Side-chain changes in a minibinder against a Demosthenesvirus helix-turn-helix protein

The target was the helix-turn-helix DNA binding domain protein from Demosthenesvirus, with the sequence: MTNYEVCPHCMGDGKVEVTSPTRITLGFGKPPVSMRDWHRRPATQRQLAAIERMADERNVDYDKPALGWQASNLISMLGTIPKAAPPPQPQPTPVVEEVAAEEVEPEPAVQKAYDPLPLMMVSQITDGRYAITADDNTETIFLRKTSHKSNAKNTRMAGATVLQHRIAEDWNSHTVYWPSGQVSQYSNSYKGTILPEAWAQVFVDPQGAAHRFAEREHRCCSCGTNLTDARSRHYGIGPECEKARPDVIGWVNSNKGPFVPGAEQD

The starting minibinder had the sequence: QPLSNDELLKMAESFLEYVEKEGPSPGDFEQANRILVALVKAFKETQGKDPEMERKLRKAAAKVFLVVVKILELALQ

Here is the predicted structure of the unmutated complex.
């Protein structure tokens, strides 16, 4: 007897949303409880190639992994997703097997207080790296904005604008503005409310935030390259990037004074 | 007579509390924008001189900025 079994969960029954225009992008999940040496090494080119191919075959997007554990988690999650076909009506939920897996719902702590910043305002922020101080003045929040060119090769990110924050040395995408006008959000790594306020602080003081990143990290606020010479450390920007951030140069000259050779020994 | 930075911060906090209770509306734009402009001006005048006041003004400006963004989005509906 085939009970064409009626899904007891499909009645908008407390199962998550239905389709919204927002696309899903795979993140990295949680790092392994026990990290091995290869987990901390850079993701290999073989891993990166596999991820790109698997994601393309499945018509999903993914955050770019920097480390081996991130790549490994992505490969595992991609392996559970069927290859792309026109989606049938009832969608299987994505399967993340190491989910502690009770559908017993822990209380979602909160709805977000704010929508993502409009792209028109985000586009006013110069691409690069920024640092702001959290509300309690207890920690630094590191942020990055990247705009991908429309003709970028070998990436699904062509034409996208990406907002990221850093957790434990890793850049995590939290909002992606697609050329289609779709906006993807990933809230699995931090409270959604604090990130819009953090970006609003960048909008209020973009040059100060950019320079603060470089001071805290000893890296170029534009490209992230290590800064080793006194002039570059003074300005927070490397010589090849000065034309990209003349605003930071001007800000430093106004707030800290121009670089004086020989006075600024490290 | 211009407000002190502490008075400006209290005004901003009162406005933010009002918006949280009542929800933002397009009619709040002029007040929100006026507070934002004052906060940004005070922030730039304080920058490099009083680090704690600079931080307070920057954070208040960021919060009011998000209100302005929300109001503009509602006005475009």
């Amino acid at each position: 007897m085939t009970n064409y079994e009626v899904c007891p969960h499909c009645m908008g029954d407390g199962k998550v949303e239905v389709t919204s225009p927002t696309r899903i992008t795979l993140g990295f999940g949680k790092p392994p409880v026990s990290m091995r040496d290869w987990h901390r090494r850079p993701a290999t080119q073989r891993q990166l190639a596999a991820i790109e191919r698997m994601a393309d075959e499945r018509n999903v997007d993914y955050d770019k992994p920097a480390l081996g554990w991130q790549a490994s988690n992505l490969i595992s999650m991609l392996g559970t997703i069927p290859k792309a076909a026109p989606p049938p009506q009832p969608q299987p939920t994505p399967v993340v097997e190491e989910v502690a897996a009770e559908e017993v719902e822990p209380e979602p702590a909160v709805q977000k207080a704010y929508d993502p910043l409009p792209l028109m305002m985000v586009s006013q922020i110069t691409d690069g790296r920024y640092a702001i101080t959290a509300d309690d003045n207890t920690e630094t929040i590191f942020l990055r904005k990247t705009s991908h060119k429309s003709n970028a090769k070998n990436t699904r990110m062509a034409g996208a604008t990406v907002l990221q924050h850093r957790i434990a040395e890793d850049w995590n995408s939290h909002t992606v503005y697609w050329p289609s006008g779709q906006v993807s959000q990933y809230s699995n790594s931090y409270k959604g409310t604090i990130l819009p306020e953090a970006w609003a602080q960048v909008f209020v003081d973009p040059q100060g935030a950019a320079h603060r990143f470089a001071e805290r990290e000893h890296r170029c606020c534009s490209c992230g390259t290590n800064l080793t010479d006194a002039r570059s450390r003074h300005y927070g920007i490397g010589p090849e990037c000065e034309k990209a951030r003349p605003d930071v140069i001007g800000w430093v000259n106004s707030n800290k004074g121009p670089f004086v050779p020989g006075a600024e020994q490290d | 007579q211009p407000l002190s930075n502490d008075e400006l911060l209290k005004m901003a906090e009162s406005f933010l509390e009002y918006v949280e209770k009542e929800g933002p509306s397009p009619g709040d734009f002029e007040q929100a924008n006026r507070i934002l402009v004052a906060l940004v001006k005070a922030f730039k005048e304080t920058q490099g001189k009083d680090p704690e006041m600079e931080r307070k003004l920057r954070k208040a400006a960021a919060k009011v900025f998000l209100v302005v963004v929300k109001i503009l989005e509602l006005a475009l509906q």

All structures and effects on binding reported here were computational predictions, not experimental measurements.

The first mutant carried Val37Ile, in helix 2 of the binder, and scored about level with the starting design, which remained the parent. Although the pose shifted, neither valine nor the slightly larger isoleucine made a lasting contact with the target.

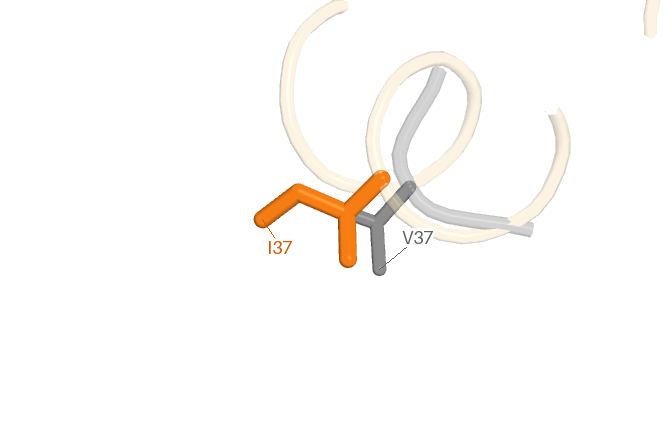
Binder change Val37Ile, with the old side chain in gray and the new in orange; target residues, blue in other views, are too distant to appear. In every panel, a dashed line is a polar contact in that particular model; the description keeps to bonds found in a majority of the models.

The next mutant combined Phe43Tyr in helix 2 with Ala61Trp and Lys63Leu in helix 3, and was a far poorer predicted binder. In the parent, Phe43 lay against target Val204 and Asp205, Ala61 against Val204, and Lys63 against target Glu197. The mutant could not be placed reliably, so its contacts were unknown. Tryptophan may have been too bulky for the space beside Val204, but the three effects could not be separated.

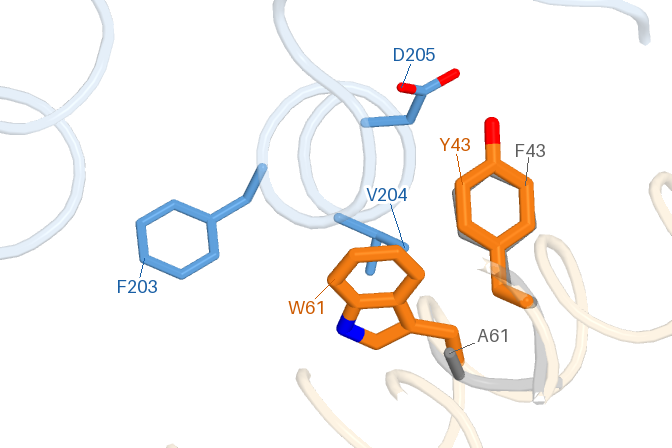
Ala61Trp and Phe43Tyr superimposed on the parent's pose, with target Phe203, Val204 and Asp205.

Gln47Arg, Ala62Tyr and Leu72Phe together scored far below the parent. Gln47, in a binder loop, had hydrogen-bonded to target Asp205 and rested on Trp251. In helix 3, Ala62 had fitted against target Ala200 and Gln201, while Leu72 had no regular partner. No dependable model of the complex emerged, leaving both disruption of the loop contacts and crowding at position 62 as plausible causes.

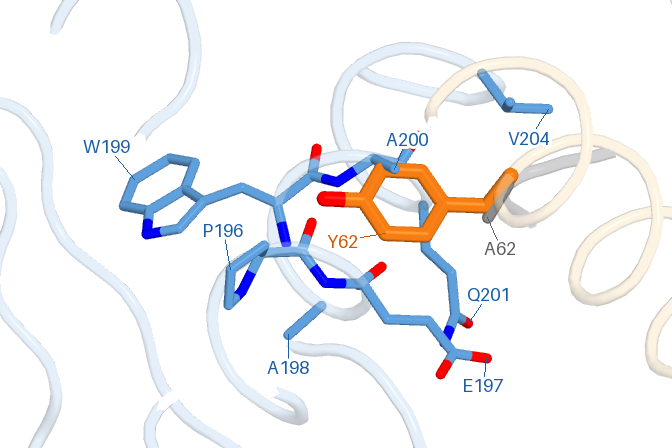
Ala62Tyr overlaid on the parent's pose, with target Pro196 through Gln201 and Val204.

Ala62Phe, made alone, was strongly disfavored by the calculation. An aromatic ring in place of the methyl group that met target Ala200 and Gln201 was enough to leave the binder without a well-defined position. The two helices probably approached too closely here to admit a ring, which could also account for the preceding result with tyrosine.

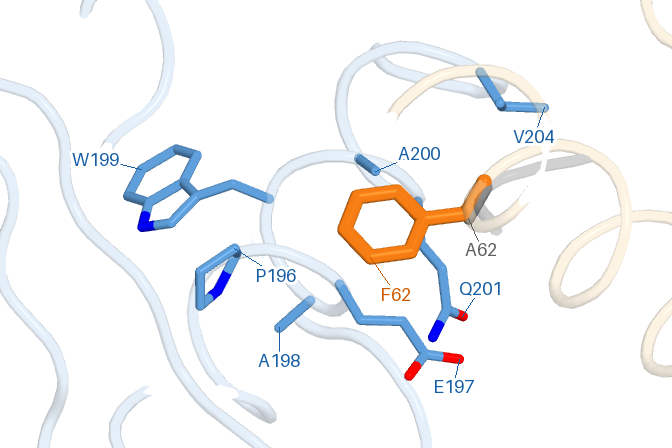
Ala62Phe on the parent's pose, near target residues including Glu197, Ala200 and Gln201.

With Leu66Tyr, Val69Phe and Glu73Met, all in helix 3, predicted affinity was lower. Tyr66 kept the leucine's contacts with target Pro196 and Glu197, reached Leu117 and hydrogen-bonded to the Asp115 backbone, but lost Ala200. Phe69 added target Leu117 to the valine's partners, Pro118 and Met121. Met73 removed a negative charge near target Asp115 but only grazed Pro118, against which the glutamate had packed. Elsewhere, binder Arg58 traded packing with target Gln201 for Asp205, and binder Lys63 gained a salt bridge to target Asp135. These mixed gains and losses did not clearly explain the decline.

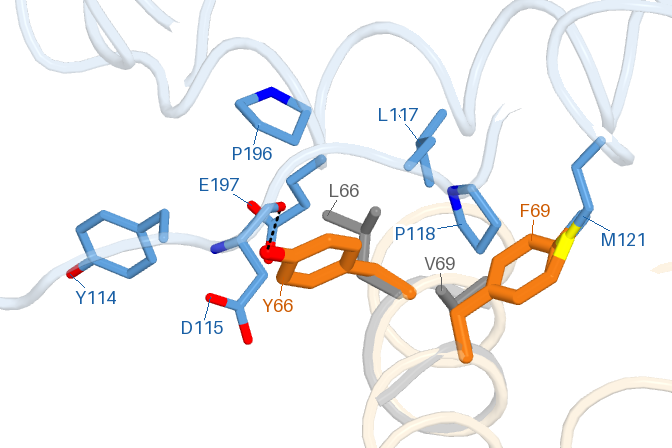
Leu66Tyr and Val69Phe, with target residues including Asp115, Leu117, Pro118, Met121 and Pro196.

The loop change Gln47Asn gave a poorer predicted binder. Asparagine retained the amide on a side chain one methylene shorter, but lost both the hydrogen bond to target Asp205 and the packing against Trp251, and merely brushed target Asn255. The position appeared to need the reach of glutamine.

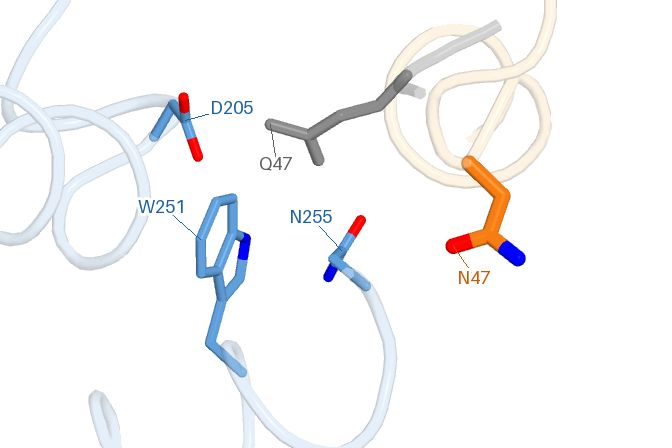
Gln47Asn, with target Asp205, Trp251 and Asn255.

Phe65Leu, in helix 3, scored above the parent. Leucine met the same hydrophobic target residues as phenylalanine, namely Met121, Ala200 and Phe203, while the pose shifted. Since the partners were unchanged, the gain may have reflected shape, with a smaller, branched side chain settling into this patch more easily than a rigid ring. This mutant became the parent.

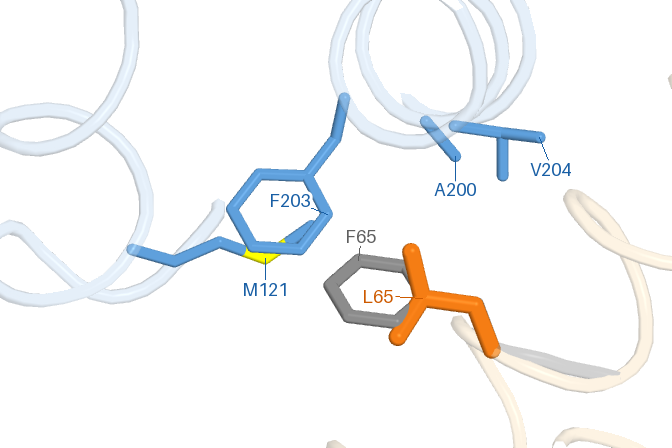
Phe65Leu, with target Met121, Ala200, Phe203 and Val204.

On this background, Glu52Lys in helix 3 left predicted affinity essentially unchanged. Neither side chain engaged the target consistently. Binder Arg55 gained packing against target Thr133 and a hydrogen bond to Asn137, whereas binder Leu65 and Leu66 lost target Ala200 and Pro196, respectively. These differences may have offset one another, and the change was not kept.

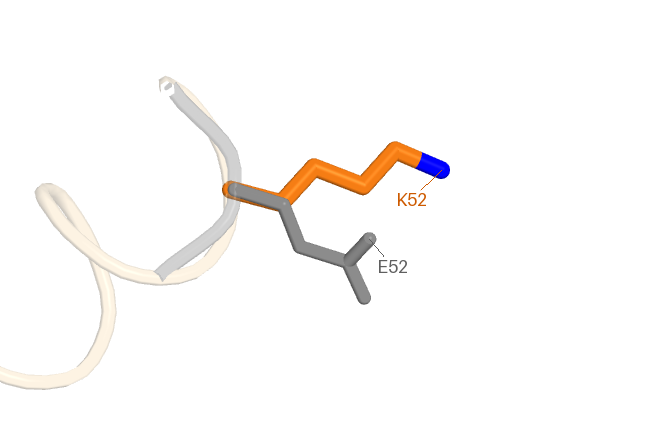
Glu52Lys, with no target residue near enough to show.

Gln31Lys, in helix 2, was neither favored nor disfavored by the calculation. The pose moved, but lysine, like glutamine, found no stable partner on the target, so the added charge apparently had little to act on. The parent was retained.

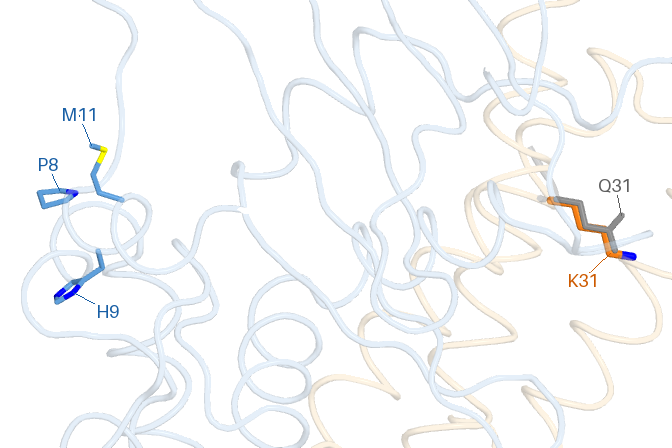
Gln31Lys, with target Pro8, His9 and Met11.

A mutant combining Leu36Tyr in helix 2 with Arg55Ser and Lys70Glu in helix 3 was a better predicted binder. In the parent, neither Leu36 nor Arg55 held a persistent contact, although Arg55 had lain against target Asn137 in the starting design. Tyr36 now lightly touched target Phe203 and Val204, and Ser55 just reached Asn137. At binder position 70, a salt bridge to target Asp115 gave way to packing against target Lys112, whose positive charge might suit a glutamate. The binder also adopted a different pose, and these modest contacts did not identify the source of the gain. All three changes were carried into the new parent.

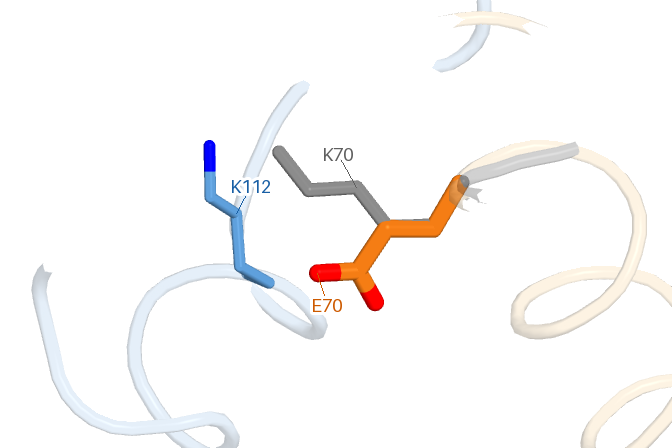
Lys70Glu, with target Lys112.

Phe29Gln, in helix 2, scored about the same as this parent and was not adopted. Exchanging an aromatic ring for a polar amide shifted the pose, but neither residue was in sustained contact with the target.

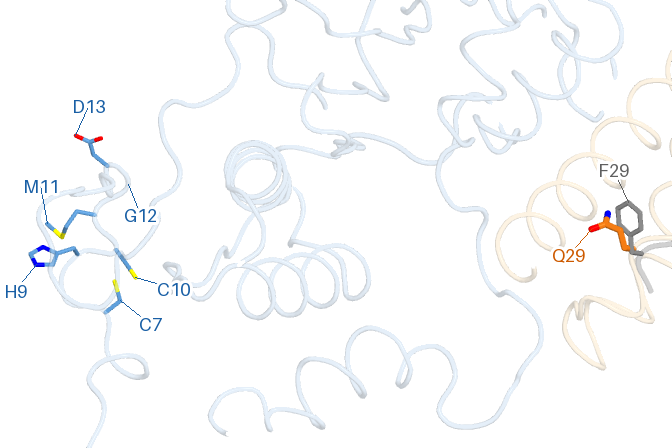
Phe29Gln, with target Cys7 and His9 through Asp13.

With Leu72Asn in helix 3, predicted affinity hardly moved, and the parent stood. Position 72 lacked a consistent target partner before and after the change. Binder Gln47 lost a hydrogen bond that it made to target Trp251 in the parent, suggesting that this particular bond contributed little.

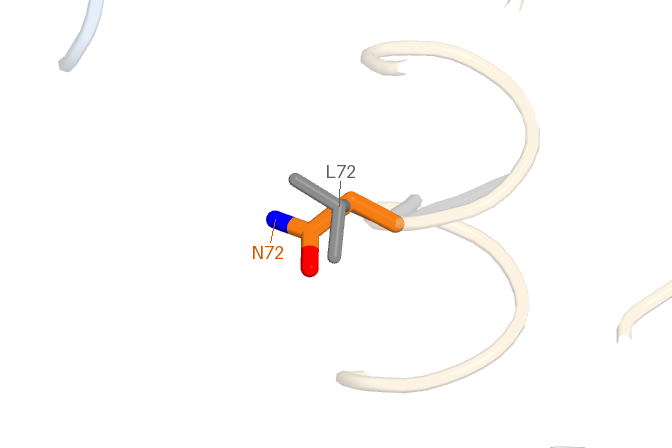
Leu72Asn, with no target residue within drawing distance.

Glu70Lys, which restored the original helix 3 residue, scored on a par with the parent. The pose shifted, the contact with target Lys112 disappeared, and the lysine did not recover its salt bridge to target Asp115. Because either charge served about equally, the earlier gain probably owed more to Leu36Tyr, Arg55Ser or both. Glu70 stayed in the parent.

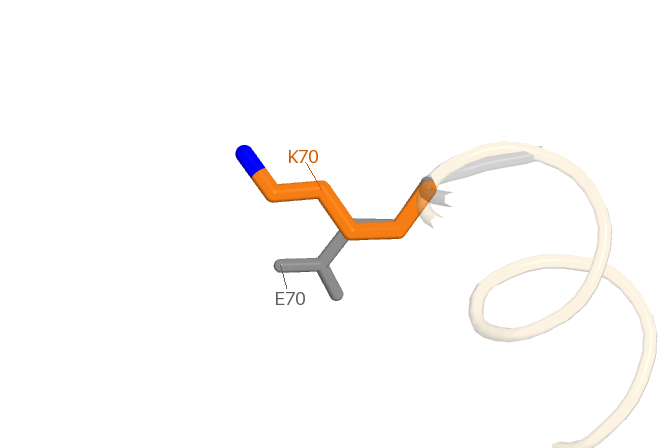
Glu70Lys, with no target residue close enough to appear.

The helix 2 change Phe29Leu made neither a better nor a poorer predicted binder. Leucine formed no lasting target contact, just as phenylalanine had formed none, although a shift in pose brought binder Lys59 against target Gln201. Position 29 had thus tolerated both a polar and an aliphatic replacement, and Phe29 was kept.

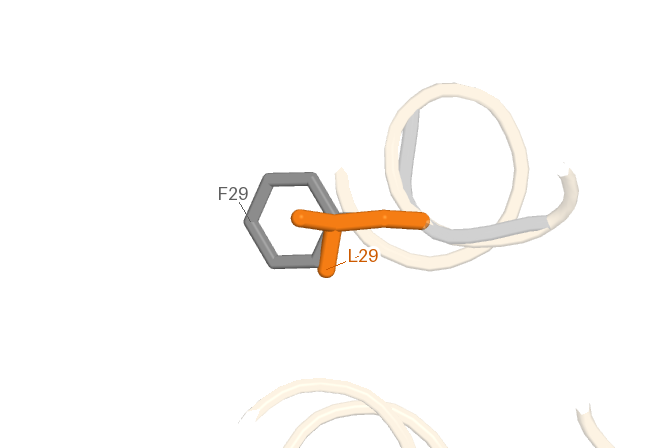
Phe29Leu, with the target too far away to be drawn.

Glu20Val in helix 1, Gln31His in helix 2 and Arg58Tyr in helix 3 together scored close to the parent. Glu20 had skimmed target Val110, whereas Val20 lay against target Arg46 in a shifted pose; position 31 remained unengaged. Arg58 had packed against and hydrogen-bonded to target Gln201, but sat near the like charge of target Arg212. Tyr58 removed that pairing, hydrogen-bonded to the Gln201 backbone and contacted target Gln201, Val204 and Asp205. Binder Tyr36 also settled against Val204, while binder Gln47 lost its hydrogen bond to target Trp251. The broader packing brought no net predicted benefit, and none of the changes was retained.

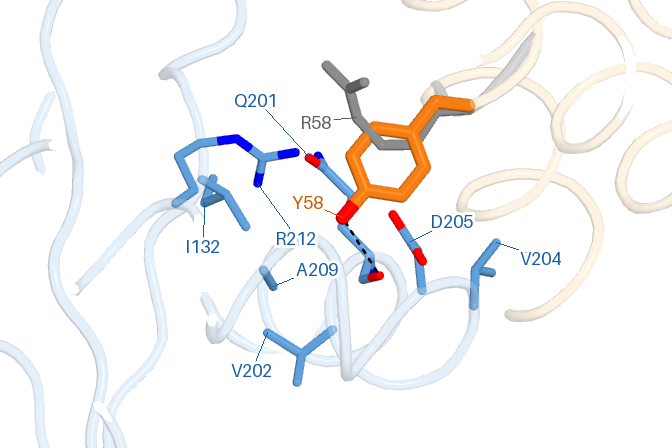
Arg58Tyr, with target residues including Gln201, Val204, Asp205 and Arg212.

Gln31Arg had no appreciable effect on predicted affinity and was also left behind. The pose shifted, but arginine engaged the target no more steadily than glutamine, lysine or histidine had at this helix 2 position.

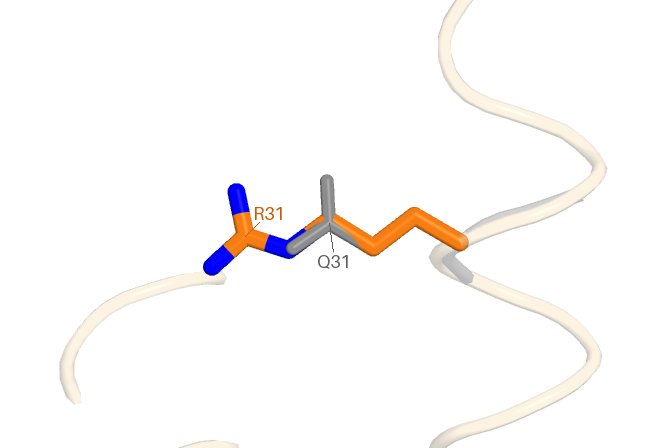
Gln31Arg, with no target residue near enough to include.

Ala61Phe, in helix 3, scored far below the parent. Alanine had sat against target Val204, and with phenylalanine the calculation found no trustworthy arrangement of the complex. Lack of room for a ring was the likely cause, consistent with the earlier mutant containing Ala61Trp.

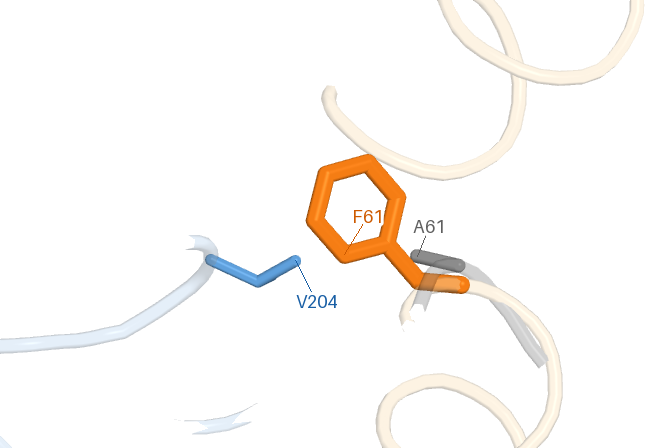
Ala61Phe superimposed on the parent's pose, with target Val204.

The best design overall carried Leu36Tyr, Arg55Ser, Phe65Leu and Lys70Glu. It scored far above the starting design, and its interface was predicted with confidence. Its sequence was: QPLSNDELLKMAESFLEYVEKEGPSPGDFEQANRIYVALVKAFKETQGKDPEMESKLRKAAAKVLLVVVEILELALQ

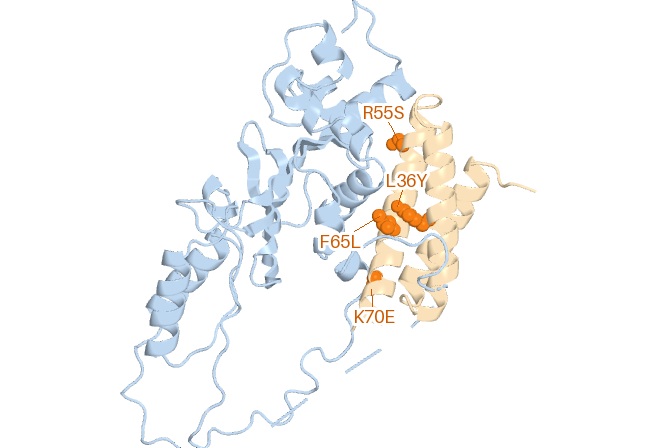
The whole final complex, with the target in pale blue, the binder in pale orange and side chains that differ from the start as orange spheres.

Taken together, the predictions favored a binder that laid helix 3 closely against the target helix bearing Glu197, Ala200, Gln201 and Val204. Binder positions 61 and 62 were best left as alanine, and aromatic rings there were the clearest thing to avoid. Around them, aliphatic side chains of moderate size were favored. Leucine was preferred to phenylalanine at position 65, against target Met121 and Phe203, while binder Leu66 met target Glu197 and Ala200, and binder Val69 met target Pro118 and Met121. Making positions 66 and 69 aromatic was disfavored, although this was tested only jointly and alongside Glu73Met.

In the loop, the calculation favored glutamine over the shorter asparagine at binder position 47, where it reached target Asp205 and Trp251. The best model also placed binder Phe43 against target Val204 and Asp205, and binder Lys63 against target Glu197, with hydrogen bonds from binder Arg58 to target Gln201 and from binder Lys59 to target Asn137 and the Ala134 backbone. None of these four binder residues was varied alone. Tyr36 and Ser55 belonged to a favored combination without being individually established, and binder positions 29, 31, 37, 52, 70 and 72 tolerated the single changes tried. Overall, predicted affinity appeared to depend more on a close, uncrowded fit along helix 3 than on adding contacts through larger side chains.